Designing a minibinder for the HSE1 VHS domain

How can a small protein cover exposed hydrophobic side chains without stranding the charged groups around them? This is the problem posed by the VHS domain of HSE1, a class E vacuolar protein-sorting machinery protein from Chaetomium globosum, where a tryptophan and a methionine share a surface with acids, amides and bases. All structures and binding effects here are computed, not measured, and may be mistaken.

Target sequence: ATDENQTSEDWGAIMEICDRVAGDANGPKESVASLIKRLAHRNANVQLYTLEVANALSQNCGKNMHRELSSRAFTDALLKLANDRNTHTQVKAKILERMKDWSDMFKSDPDLGIMYDAFYRLKQSNPTLQ

Starting binder: NYLAALERAAATANAREIDEILDVLRRLIYGEPGFSDDTARLLRQLERDFRRLRRRGPLSREQARPLQRGLRYLIRLVAQDVRRIRQRRRDRN

Predicted complex (target, then binder):
């Protein structure tokens, strides 16, 4: 997670994180707090790994995780990072990709509308997606 | 759809089924451009882990579970990549 090198991560470690989050009723809320903290780390590789973990959580931890990802706290952190001129272009591109995917995934559920609203705002800042 | 059915099959896959699913996913991932490096990396990791375990004998239930979970995640990554690839094609038309 704090690893500067993407090639050192192991799918086993990511799945272990997913299992721990899914096995605890407070796991999703606590994981999002951790993701937000780690996105604030200024190392681009830490930010990219954090986005990979968030994606794995979204794919493996069900509706309880989706509710926490489609939250003001998490989406504000993503937008802040994406709109920061000091953020590496690779990180900005990954945030755009992930928010598009999550927006599409969550748009059929009216309780998960915050992610779609956040992605709409991101598209306004990045006109190539309009 | 096909990927959803494949994910359901992966959840309880035995050794032969794991091998078959990996082969299908390999052909999909390498059959066209546009799949992410993350997707290809996970495929290679799972193939390596599967081969290592099978060399030692039949897979136990405990050995199969992590592979089944990894396959399900890989299928979800493939689905994400397919959606992205299809969207890019539509946007060019």

Initially, binder helix 3 lies against target W11, while helix 4 reaches from target M15 and D19 to E97 and D101. Every swap is in the binder, and each mutant is compared with the parent, the best design so far.

What does P66M+I75V do to binding?

Prediction: The mutant binds far more tightly and becomes the parent. In helix 4, P66 only grazes target W11, whereas M66 rests against it; position 75 makes no lasting contact. Binder S36 and D37 also engage target E97 and K94, respectively. Better ring coverage and removal of a helix-straining proline may help, though neither swap is tested alone.

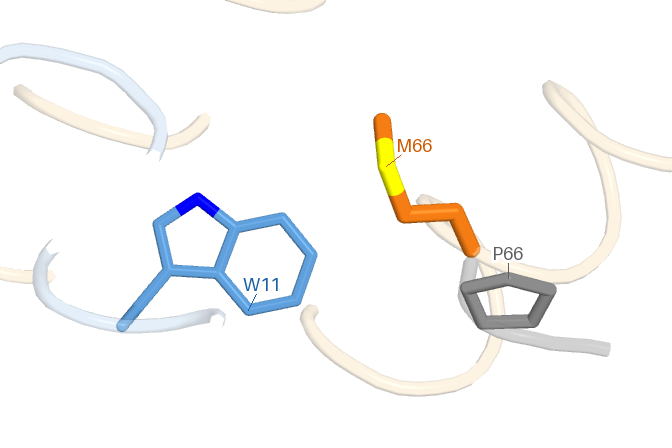
P66M beside target W11, with the old side chain gray, the new one orange and the target blue. In every panel, a dashed line is a polar contact in that particular model; only those that persist from model to model count as bonds in the text.

How does L42F+D81E+R84N fare?

Prediction: Binding is much weaker. In helix 3, F42 reaches beyond target W11 to E9, I14 and E52, and the binder shifts. In helix 4, N84 trades a salt bridge to target D101 for hydrogen bonds, while E81 stays unengaged. Either added bulk or altered charge could be responsible.

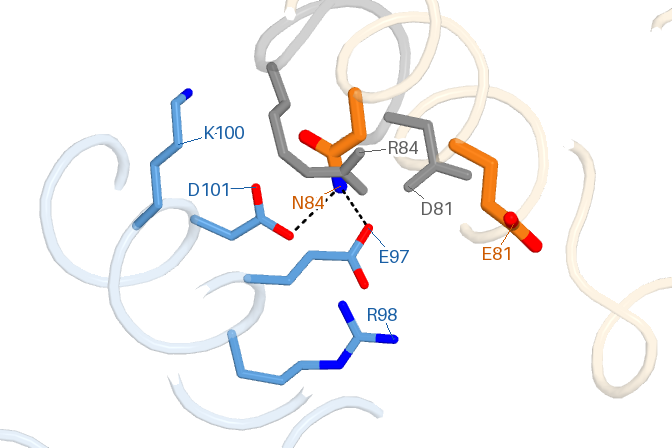
R84N and D81E with target E97, R98, K100 and D101.

What about R16A?

Prediction: Binding is essentially unchanged, and the parent stays. Neither side chain at this helix 2 position holds on to the target.

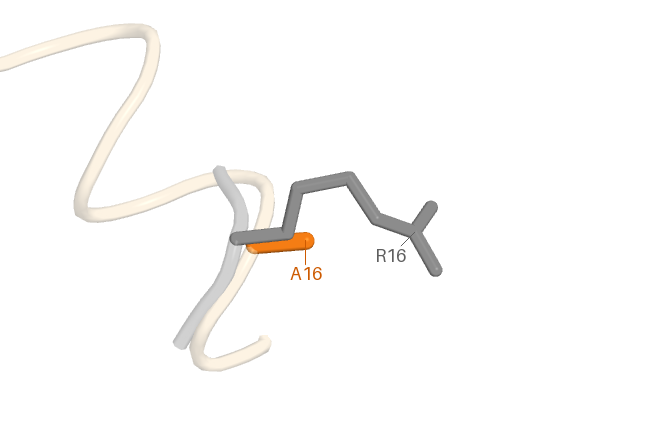
R16A, with no target residue close enough to draw.

What follows from R69V+R76L in helix 4?

Prediction: This pair binds far worse. R69 loses its salt bridge to target D19, and R76 its hydrogen bonds to target N60 and the Q59 backbone. Both replacements touch the target in a shifted pose, but nonpolar contact apparently cannot repay those polar losses.

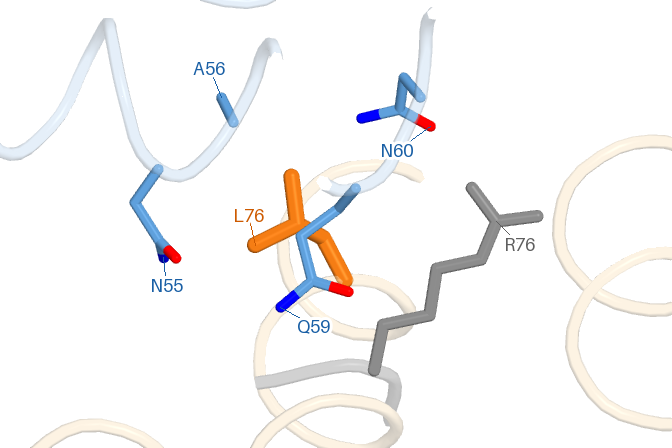
R76L with target N55, A56, Q59 and N60.

Does E32Q make a difference?

Prediction: It strengthens binding slightly and is kept. This loop position has no steady partner before or after, although binder R56 now meets target E4. Removing a negative charge may suit the largely acidic site, but direct contacts do not explain the gain.

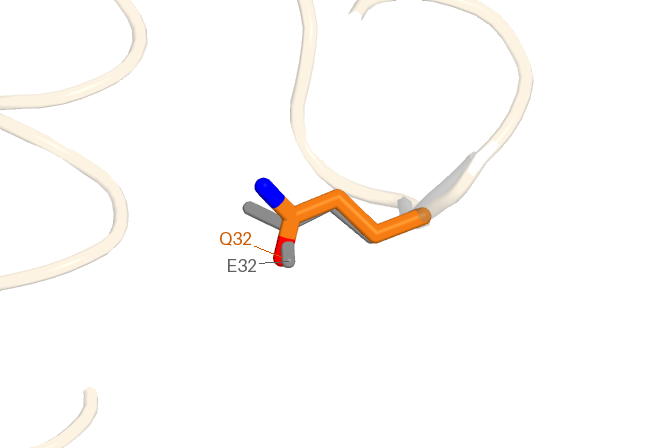
E32Q, with no target residue close enough to draw.

How does Q45S+Q80S compare?

Prediction: It binds much more weakly. Q45 in helix 3 lies against target S8 and W11 and hydrogen-bonds to D10; serine scarcely reaches the surface. In helix 4, position 80 exchanges target N55 and D101 for a hydrogen bond to Q59. Glutamine's length probably matters at one or both positions.

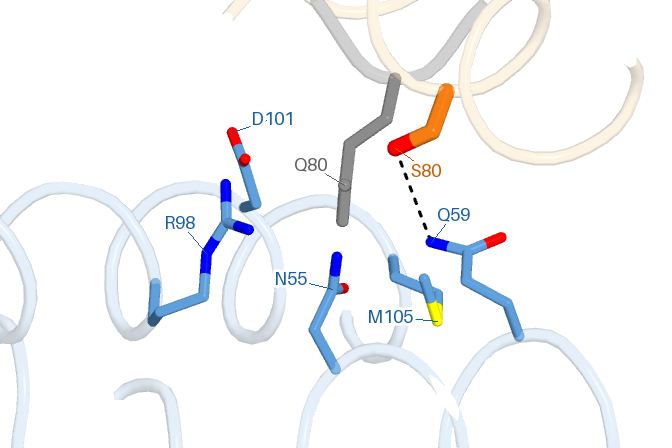
Q80S with target N55, Q59, R98, D101 and M105.

What happens with D49S in helix 3?

Prediction: Binding weakens. D49 hydrogen-bonds to target W11 and the S8 backbone, while S49 merely brushes target M15 and D19 in a different pose. The carboxylate, able to accept several hydrogen bonds, seems to position the binder.

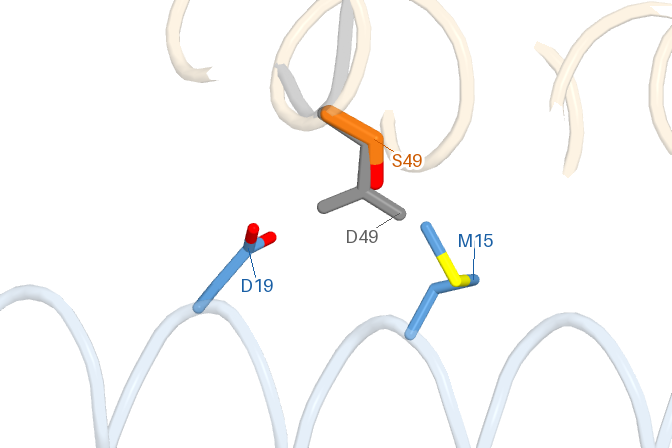
D49S with target M15 and D19, the old binder overlaid on the new pose.

And D49W?

Prediction: This mutant binds far worse. No reliable arrangement emerges, so its contacts cannot be read. Tryptophan presumably cannot replace aspartate as a hydrogen-bond acceptor.

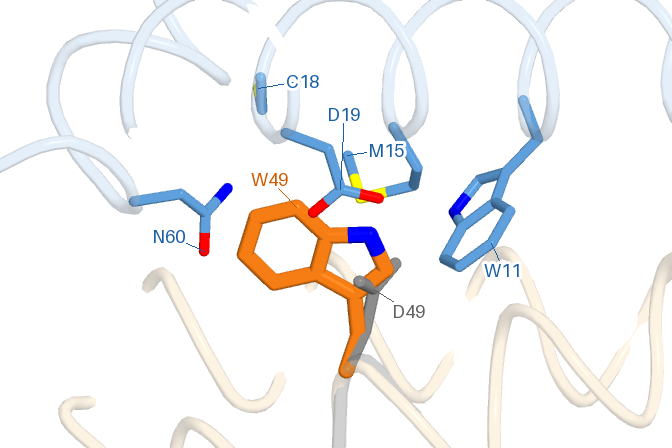
D49W with target W11, M15, C18, D19 and N60, the old binder overlaid on the new pose.

Where does R72G+V82L+R88E in helix 4 lead?

Prediction: It binds better, and all three swaps carry forward. R88 hardly reaches target Q130, but E88 forms a salt bridge with target K100, and binder R84 regains one with target E97. Positions 72 and 82 remain unengaged. Charge pairing is a plausible cause, though its share is not isolated.

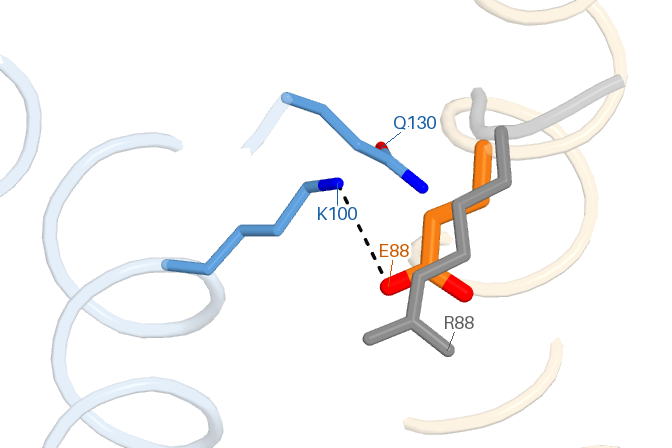
R88E with target K100 and Q130.

What is the effect of D49W+R69I+Q87N?

Prediction: These swaps greatly weaken binding. The binder docks differently, with W49 against target M15, C18, D19 and N60, where D49 bonded to target S8 and W11. I69 cannot pair with target D19, and N87 loses faint contacts with target K100 and D104. D49W already does similar harm alone.

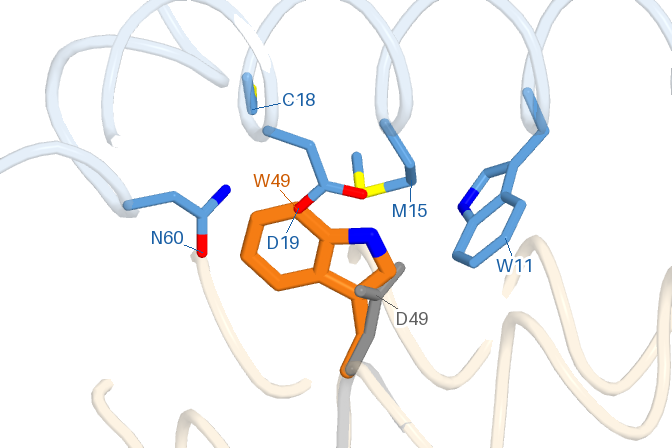
D49W with target W11, M15, C18, D19 and N60, the old binder overlaid on the new pose.

How about L25F+E62A+M66L?

Prediction: It probably binds worse. L66 still meets target W11 and adds T7, while positions 25 (helix 2) and 62 (helix 4) stay off the target. Binder D49 loses its bond to target S8 and approaches the like-charged E9, which might account for a decline.

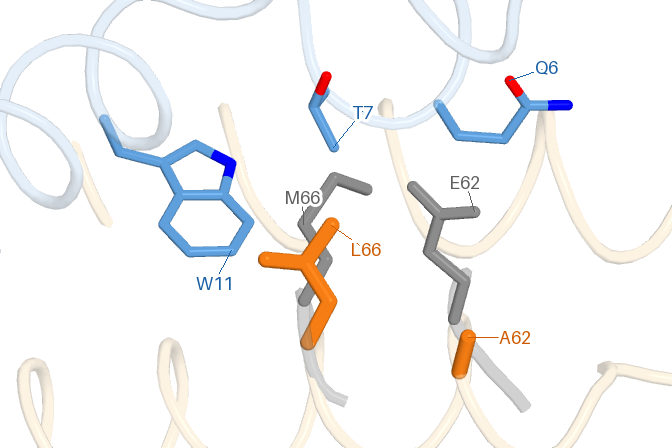
M66L and E62A with target Q6, T7 and W11.

What comes of Q45F+L67I+R69Q?

Prediction: Binding is far weaker. In the parent, Q45 touches target W11, R69 pairs with target D19, and L67 has no partner. The mutant's placement is too uncertain to interpret, though neutral Q69 cannot keep a salt bridge.

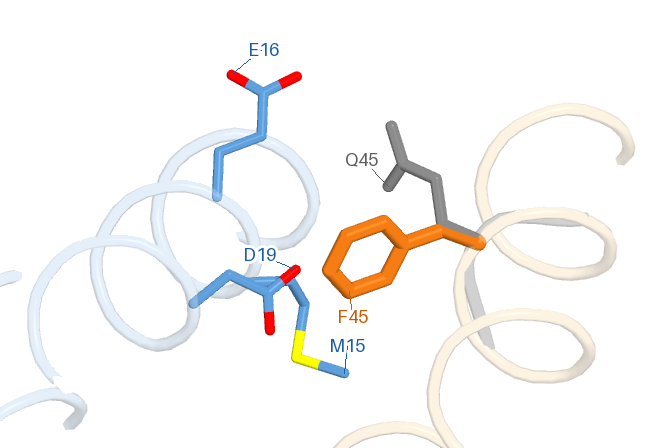
Q45F with target M15, E16 and D19, the old binder overlaid on the new pose.

What does R83A+E88R do in helix 4?

Prediction: The pair weakens binding. A83 gives up a salt bridge to target D104, and R88 only skims target K100, formerly the partner of E88. Either lost charge pair could matter.

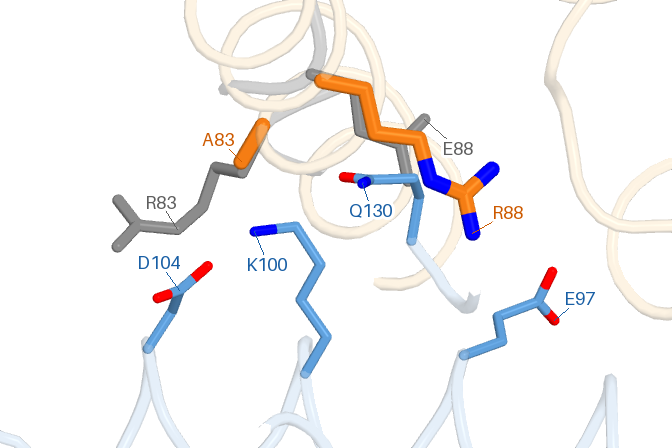
E88R and R83A with target E97, K100, D104 and Q130.

How does G70F in helix 4 turn out?

Prediction: It binds more weakly. F70 presses on target W11, which glycine hardly reaches, but binder L42 loses its own contact there. The new ring may displace packing that already fits.

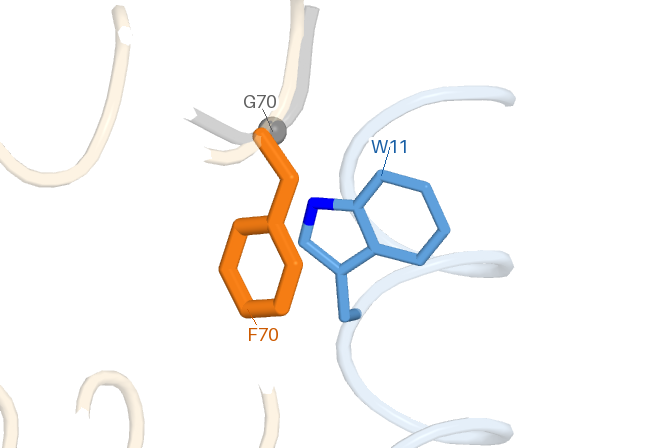
G70F beside target W11.

What about R48H+Y73V+Q80H?

Prediction: The mutant binds much worse, with no dependable pose to explain why. In the parent, R48 only grazes target S8, whereas Y73 covers target M15 and A56 and Q80 bonds to target N55. The latter two swaps, both in helix 4, are therefore the likelier causes.

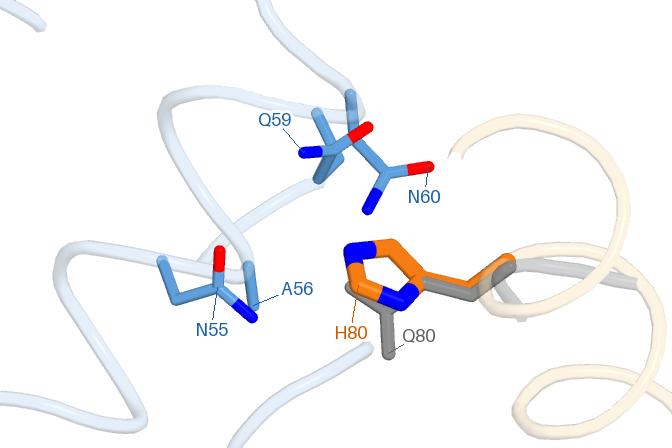
Q80H with target N55, A56, Q59 and N60, the old binder overlaid on the new pose.

How does binding respond to D49V+Q80R+E88R?

Prediction: It weakens sharply. In a different pose, V49 lies on target W11 and M15 without aspartate's hydrogen bonds, R80 bonds to target N5 instead of N55, and R88 leaves target K100. Several polar anchors seem to fail together.

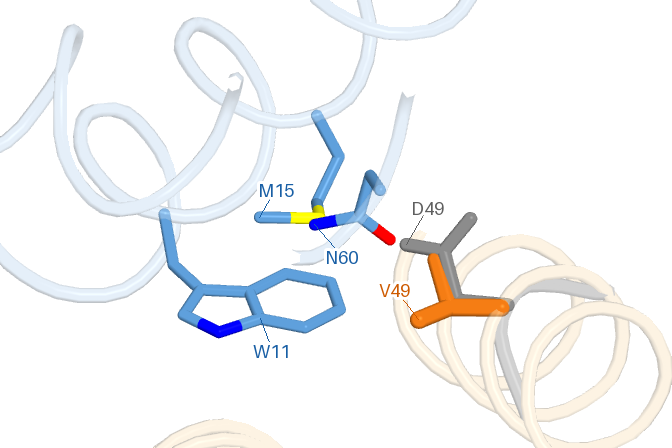
D49V with target W11, M15 and N60, the old binder overlaid on the new pose.

What happens with L46I+R84D?

Prediction: This pair binds far more weakly. In helix 3, I46 keeps leucine's contact with target W11. Position 84, however, trades salt bridges to target E97 and D101 for a negative charge near D101 and D104, and the pose shifts. Repulsion is the likelier explanation.

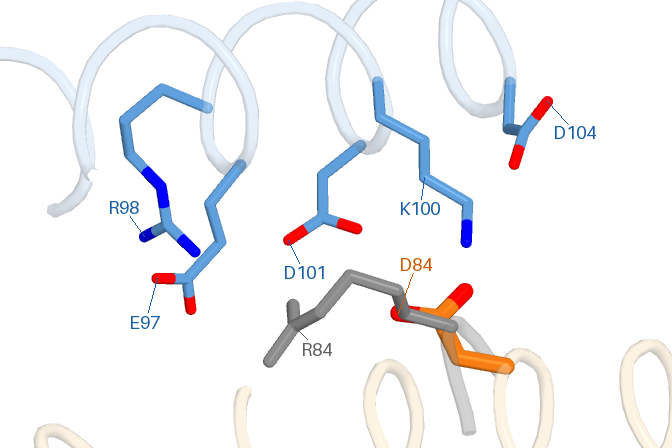
R84D with target E97, R98, K100, D101 and D104.

How does Q45E+Q68K+Q80R fare?

Prediction: It binds worse. R80 keeps the bond to target N55 and adds a salt bridge to D101, but approaches the positive R98. E45 leaves target W11 and sits near the negative D10, while position 68 stays unengaged. The binder shifts, and like charges may outweigh the new pair.

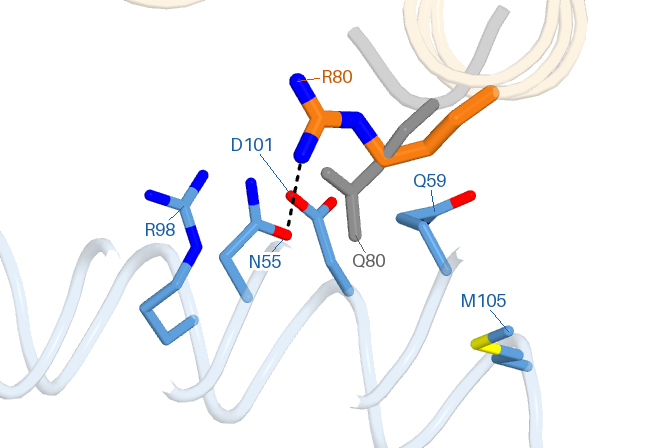
Q80R with target N55, Q59, R98, D101 and M105.

The best design overall carries E32Q+P66M+R72G+I75V+V82L+R88E. It is predicted to bind far better than the start, with a confidently modelled interface.

Final binder: NYLAALERAAATANAREIDEILDVLRRLIYGQPGFSDDTARLLRQLERDFRRLRRRGPLSREQARMLQRGLGYLVRLVAQDLRRIRQERRDRN

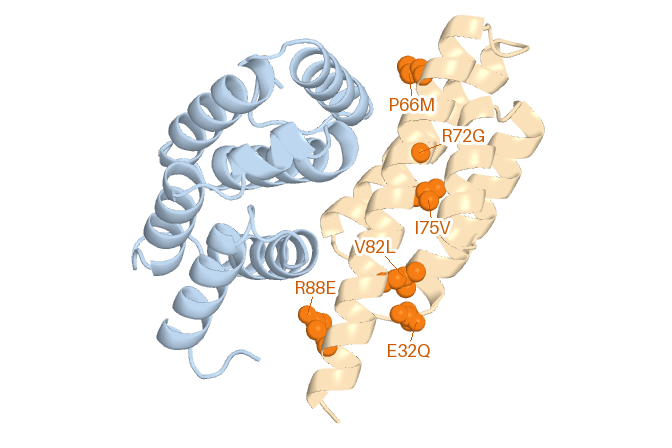
The final complex, with the target pale blue, the binder pale orange and changed side chains as orange spheres.

The predictions favor surrounding target W11 with binder L42, Q45, L46 and M66, mostly nonpolar side chains of moderate size, while D49 accepts hydrogen bonds at the edge of this patch. Nearby, the binder's aromatic Y73 covers target M15 and A56, and its long, polar R76 and Q80 reach target N60 and N55.

They also favor matching charges locally: binder R69 with target D19, R83 with target D104, R84 with target E97 and D101, and E88 with target K100. Most of these preferences are inferred from combined swaps. The clearest things to avoid are replacing binder D49 and adding a bulky ring at position 70, followed by shortening the polar anchors, making them hydrophobic, or setting like charges face to face.